Designing a minibinder for an RND family efflux transporter MFP subunit

Target, the MFP subunit from Pseudomonadota: MKRLVLGVLALVLFGCGESAETDIGAIEAAVGTRVVVTTPRQQSIDYVLTALGTIESIHHPTISAETSGQIVGIDVHEGDAVEVRQLLATIDNTLHKIEAEKASAELQRQEIQLNNQQREVNRLLHLAKSQSVSKDKLEDEQAQLQMLTAQRGVAEKQRQQALYLDSKTRVLAPHEGLIARRHVSLGDYVTPGQPLFNLVSVKRLRARLAFPEHQATSISVGKQVRLQTPAALAIAVGTVTSVNPQIDPLSRALEVIVEFDNPGDWYPGASVDATLIVDQTEHALTVPTVSVVRRGGNEVVFVVDGEVARQRTVKLGWREDDWVEVVEGVMAKERVVTEGSALIHDGSELVISSNKAIP

Starting binder: MKEELLEALKKFRQKAKEVLRRAEDRPISSEEFDRLMRAYQRILRLARRYLRENGENDPEIKKQLKIVHYYFSLVYNAYFRR

A model of the two together, with the target as the first chain:
Amino acid sequence: MKRLVLGVLALVLFGCGESAETDIGAIEAAVGTRVVVTTPRQQSIDYVLTALGTIESIHHPTISAETSGQIVGIDVHEGDAVEVRQLLATIDNTLHKIEAEKASAELQRQEIQLNNQQREVNRLLHLAKSQSVSKDKLEDEQAQLQMLTAQRGVAEKQRQQALYLDSKTRVLAPHEGLIARRHVSLGDYVTPGQPLFNLVSVKRLRARLAFPEHQATSISVGKQVRLQTPAALAIAVGTVTSVNPQIDPLSRALEVIVEFDNPGDWYPGASVDATLIVDQTEHALTVPTVSVVRRGGNEVVFVVDGEVARQRTVKLGWREDDWVEVVEGVMAKERVVTEGSALIHDGSELVISSNKAIP
Amino acid sequence: MKEELLEALKKFRQKAKEVLRRAEDRPISSEEFDRLMRAYQRILRLARRYLRENGENDPEIKKQLKIVHYYFSLVYNAYFRR
């Protein structure tokens, strides 16, 4: 029994001889396949759709004369920035001021008559307590008081109208913006409804976007949109305010309106790139794209189990050039093969080539 | 690298021109449009990253980016028949 040492020596020599030629092969077989591994990365993902669009003004009224007269002042030029209620032009108010003064004097006259009649009715009410006045007389004077009250009401409304027309000789901006066009010159006579200026709002803008119609289910009012001009780094963030699926029958576009605050010098008519956020997840699990391989018509990754690869069928999601989301099939604490994943299969023995995290 | 970015911008511009030329004969497919849109978005990300890292005053990159945007806007309008 004991001195199978010659058999053991032969086995050792057999093992050594075979291991000398096989030692190179056996070392390679014993050490397995060289791979690089990593842990899945948790990151926030915005699921996005992209479109091109055009910036529009939300408000671009024609500012028209609301009263008549000669233009005696123009305080703005085309291209000027204006604020809300800023004076744009002045119409001669000489006649309007006279009419307002006339209406005010007529109201004062009516108020004096009404006050006199009120005193008369008050006197008769006092006398009626002692039966010193007829009921018919009191009722007649009360009827007169009612008539004068109505006449004063008419005179007040006439005064309000005259003051309104006088106030409209000062042409004010209804909102902030830029003067796009001026239609009048000093000395021009204007009438109600006559165009004076074109004003375009610029603090708040809209983007008109076209998305492919098949994306309609992902787009709704209230979705957040990032906007950028082609060569700028500034980002505007807006909200979808309108989705209109019924446009030109020849168009395959879903029209989407986004309202936003102007981040700076963006102008109506400019082009924008839009990124619509359709969904987001804060804790998406991602792996390097190179970790995903096809096996048997399935997409798989290899998870490290000790020194052995385990094949996992995965469900993929969001994707970038270097990273892909794994919706199902991998846990955050597991290590996945990155480099070398194409060279292995389920149950392959691994040699992990890198022990250092990339900084 | 600026050189790699300029090459990518030139390649995209040429591809967009080819698609526009073929669009005269038949409509752009949804698959081809989606592929170009993804390539355009990649180009934008790379160009904007370069400008952020090297200052916004690279007029050559800004010029090429505007040209790329122009040609892709023509593809975009051709796809939607606008």

All structures and outcomes here are computed predictions, untested by experiment.

1. Problem: If we edit the starting binder, our first parent, with E to P at position 56 and Y to Q at 76, does it hold the target any differently? Solution: Yes, its predicted hold weakens. The variant has no reliable pose. In the parent, loop residue E56 touches target L233, while Y76 rests against target A51, L52 and A210, hydrogen-bonding to the L52 and A210 backbones. Either edit could be responsible.

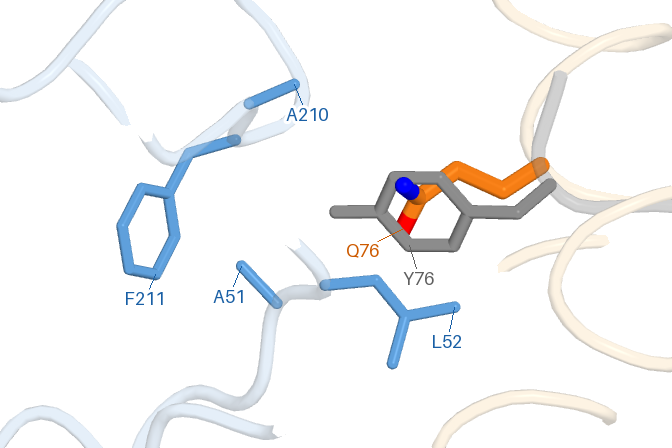
Y to Q at 76 near target A51, L52 and A210, with the old side chain gray, the new orange and the target blue. Dashes in these pictures mark polar contacts in a single prediction; the text follows the consensus of the predictions, so the two can differ.

2. Problem: Do M to F at position 37, Q to L at 41, R to F at 48 and F to L at 80 compromise recognition? Solution: Yes, predicted recognition suffers. The placement becomes uncertain. The parent's R48 forms a salt bridge with target D273 and hydrogen bonds with Q228 and the T229 backbone, which phenylalanine cannot supply.

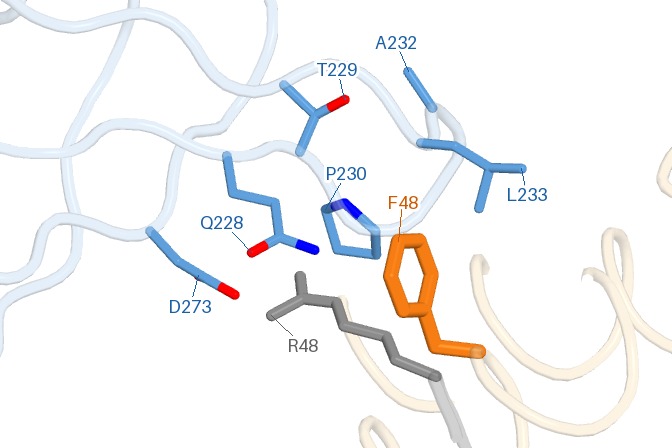
R to F at 48 near target Q228, T229 and D273.

3. Problem: What's the likely effect of Y to F at positions 76 and 79, F to V at 80 and R to D at 81? Solution: Likely a loss in binding. No dependable pose emerges. The parent's F80, on helix 3, nestles against target F211, P212, R252 and A253, a patch valine may be too small to cover.

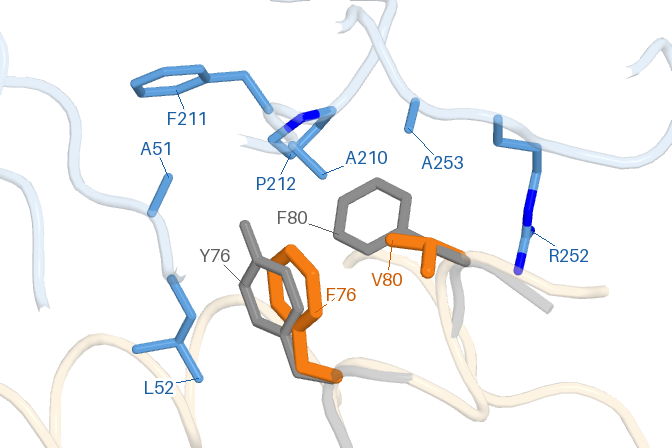
F to V at 80 and Y to F at 76, overlaid on the parent's pose near target L52, F211 and P212.

4. Problem: Do L to Y at position 65, F to H at 72, Y to F at 76 and F to Y at 80 improve binding? Solution: No, predicted binding worsens. The pose is unresolved. These helix 3 edits together alter contacts with target A231, L52 and the F211 patch, so none can be singled out.

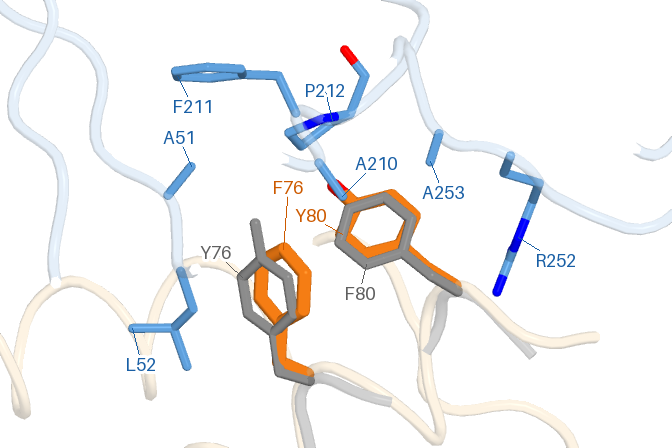
F to Y at 80 and Y to F at 76, overlaid on the parent's pose near target L52, F211 and P212.

5. Problem: Would R to V at position 42, K to R at 66, H to M at 69 and F to Q at 80 be a step backward? Solution: Yes, modelled binding declines. The variant finds no convincing position. Valine cannot keep R42's salt bridge to target D321, and polar glutamine probably suits F80's largely nonpolar site poorly.

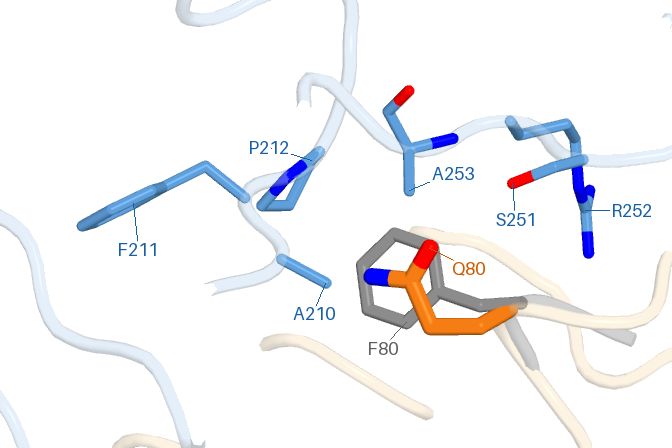
F to Q at 80, overlaid on the parent's pose near target F211, P212 and A253.

6. Problem: With S to D at position 30 and L to I at 65, does the binder hold on any differently? Solution: Yes, it is predicted to hold on better. S30 makes no lasting contact, whereas D30, on helix 2, hydrogen-bonds to target H214 and pairs its negative charge with target R252, plausibly helping. Binder residue 65 shifts from target A231 to P230. This variant becomes the parent.

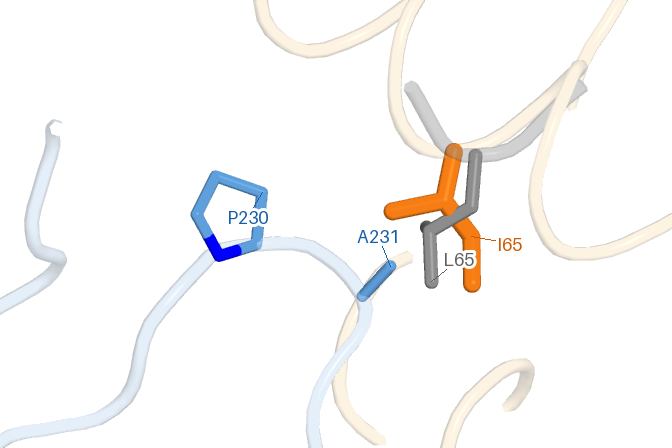
L to I at 65 near target P230 and A231.

7. Problem: Do D to E at position 30, L to K at 51, F to H at 80 and R to K at 81 compromise recognition? Solution: Yes, predicted recognition falls sharply. The pose becomes unreliable. Lysine brings charge to L51's hydrophobic contact with target L233, and histidine makes position 80 more polar; either might hurt, as might lengthening D30.

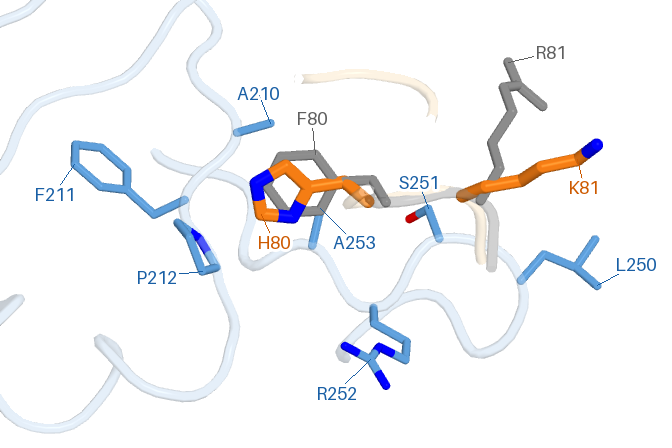
F to H at 80 and R to K at 81, overlaid on the parent's pose near target F211, L250 and R252.

8. Problem: What's the likely effect of Q to T at position 41 and Y to L at 76? Solution: Likely a loss in binding. T41 adds a hydrogen bond to target T50, but L76 touches only target L52, giving up tyrosine's hydrogen bonds and wider packing. That loss may outweigh the gain.

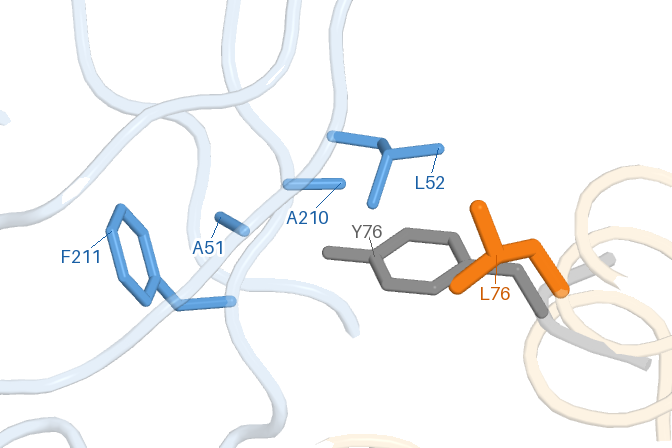
Y to L at 76 near target A51, L52 and A210.

9. Problem: Do D to M at position 34 and R to Q at 48 improve binding? Solution: No, predicted binding is much worse. No trustworthy pose remains. Methionine cannot replace D34's hydrogen bond to target H214, and neutral glutamine cannot replace R48's salt bridge to target D273.

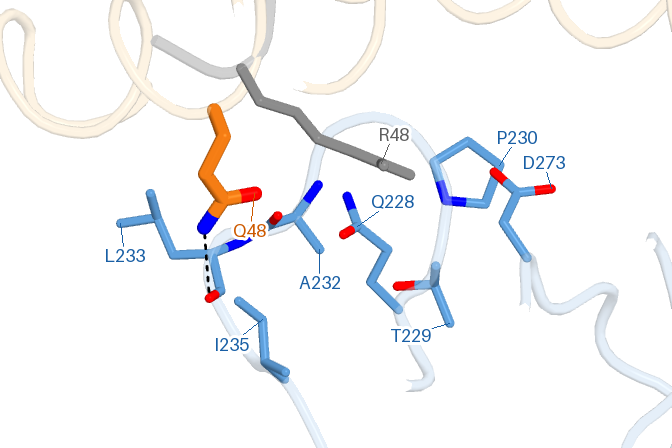
R to Q at 48 near target Q228, T229, P230 and D273.

10. Problem: Would M to Q at position 37, Q to V at 41, H to Y at 69 and Y to M at 76 be a step backward? Solution: Yes, computed binding worsens. Q37 adds hydrogen bonds to target Q215 and the T50 backbone, and Y69 reaches target S271. However, M76 loses tyrosine's backbone hydrogen bonds and binder L51 leaves target L233, perhaps costing more.

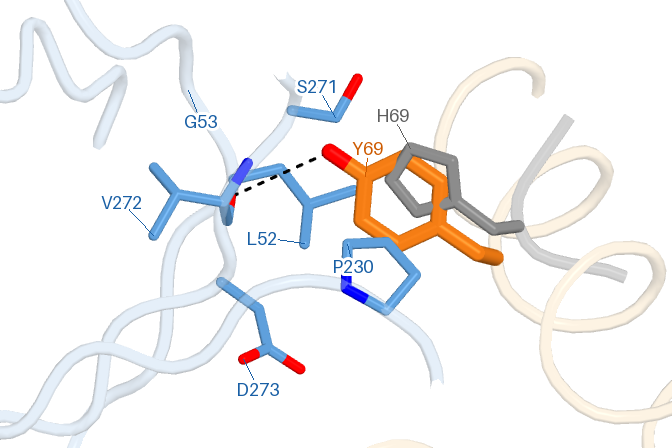
H to Y at 69 near target L52, P230 and S271.

11. Problem: If we swap in R to M at position 38, Q to T at 41, H to F at 69 and Y to Q at 76, does the hold change? Solution: Yes, the predicted hold is far better. F69 keeps histidine's contacts with target L52 and P230 and extends to S271 and V272, suggesting a good hydrophobic fit. T41 hydrogen-bonds to target T50; M38 has no stable partner. Unlike leucine or methionine, Q76 retains the hydrogen bond to the target's L52 backbone. Q76 and T41 each appear in an earlier loss, so context seems to matter. All four edits carry forward.

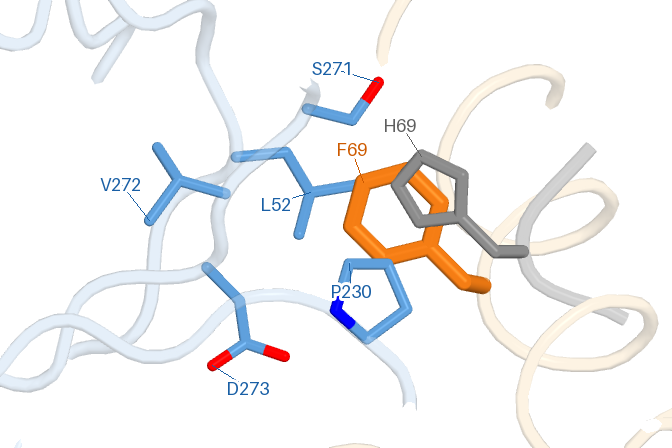
H to F at 69 near target L52, P230, S271 and V272.

12. Problem: Do Q to E at position 14, K to E at 15, M to Q at 37 and F to H at 69 compromise recognition? Solution: Yes, severely in the prediction. H69 loses target S271 and V272, while Q37 trades packing on target L49 for hydrogen bonds. Nonpolar packing seems more valuable here, although the new charges on helix 1, outside the interface, could also contribute.

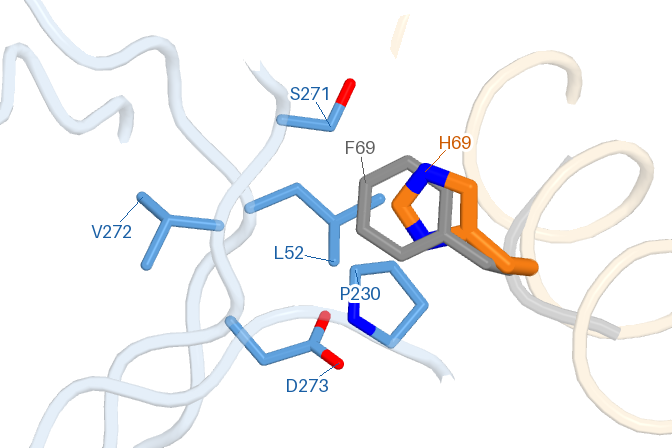
F to H at 69 near target L52, P230, S271 and V272.

13. Problem: What's the likely effect of E to K at position 24, R to Y at 42, I to L at 67 and F to Y at 72? Solution: Likely a gain in binding. R42 only grazes the like-charged target R319; neutral Y42 lies against it and hydrogen-bonds to it and the D321 backbone. Binder M38, T41 and R45 now engage target G317, W318 and E320, respectively, which may also help. Y72 still touches target L52; binder residues 24 and 67 stay outside the interface. This variant becomes the parent.

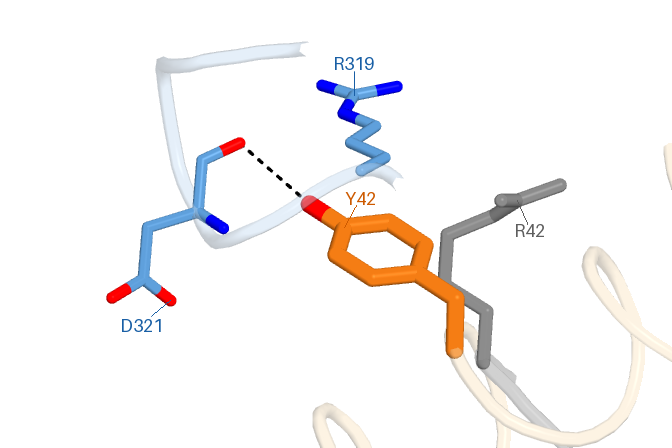
R to Y at 42 near target R319 and D321.

14. Problem: Do D to Y at position 30, I to V at 43, F to M at 80 and R to Q at 82 improve binding? Solution: No, predicted binding drops steeply. The placement is doubtful. Removing R82's charge near target R252 might ease repulsion, but the variant also replaces F80's ring and puts a bulky residue where D30 meets target H214.

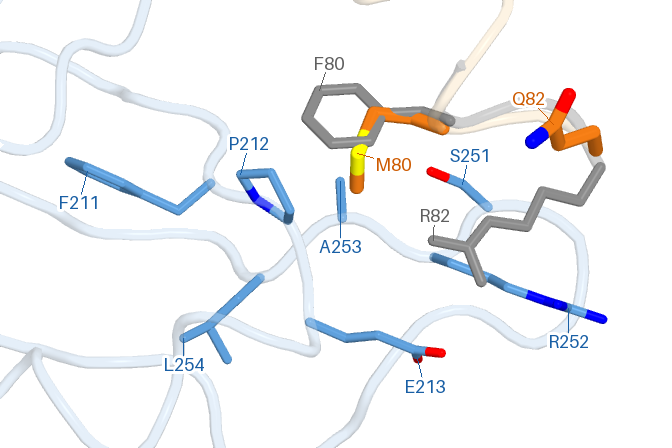
F to M at 80 and R to Q at 82, overlaid on the parent's pose near target F211, P212 and R252.

15. Problem: Would D to E at position 34, L to E at 51, E to F at 56 and F to H at 69 be a step backward? Solution: Yes, a large one for predicted binding. No pose is credible. The edits may disturb D34's hydrogen bonds to target H214 and Q215, the packing of binder residues 51 and 56 on target L233, and F69's hydrophobic fit.

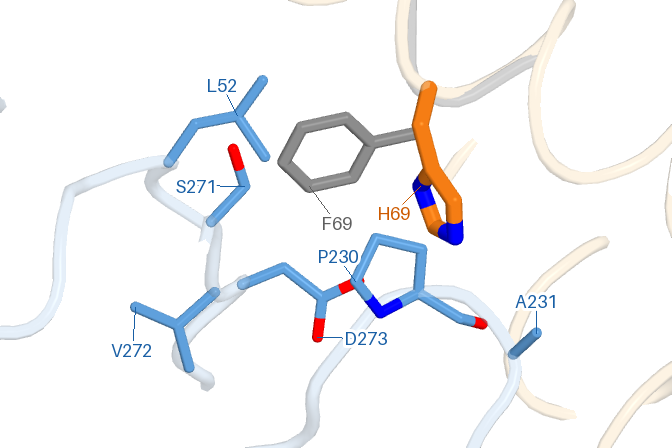
F to H at 69, overlaid on the parent's pose near target L52, P230 and V272.

The best design is variant 13, which combines the edits of variants 6, 11 and 13 and is predicted to bind far better than the start, with a confidently modelled interface.

Final binder: MKEELLEALKKFRQKAKEVLRRAKDRPISDEEFDRLMMAYTYILRLARRYLRENGENDPEIKKQIKLVFYYYSLVQNAYFRR

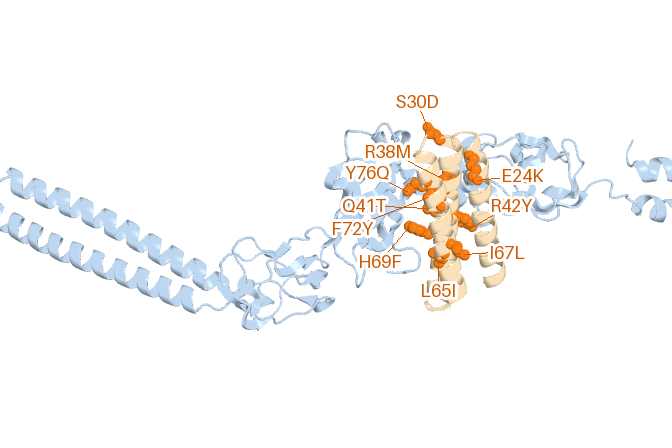
The final complex, with the target pale blue, the binder pale orange and side chains that differ from the start as orange spheres.

What does this target want? Edits always come in groups, so each preference is an inference. On binder helix 3, the predictions favor phenylalanine at 69 against target L52, P230 and V272, phenylalanine at 80 against target F211 and P212, and a side chain at 76 that hydrogen-bonds to the target's L52 backbone.

On helix 2, they favor aspartates at 30 and 34 near target H214, arginine at 48 for target D273, and nonpolar M37 and L51 against target L49 and L233. Threonine at 41 and tyrosine at 42 supply hydrogen bonds to target T50 and R319.

The predictions argue against replacing binder R48 or F80, putting charge at 51, or trading nonpolar packing at 37 and 69 for polar side chains.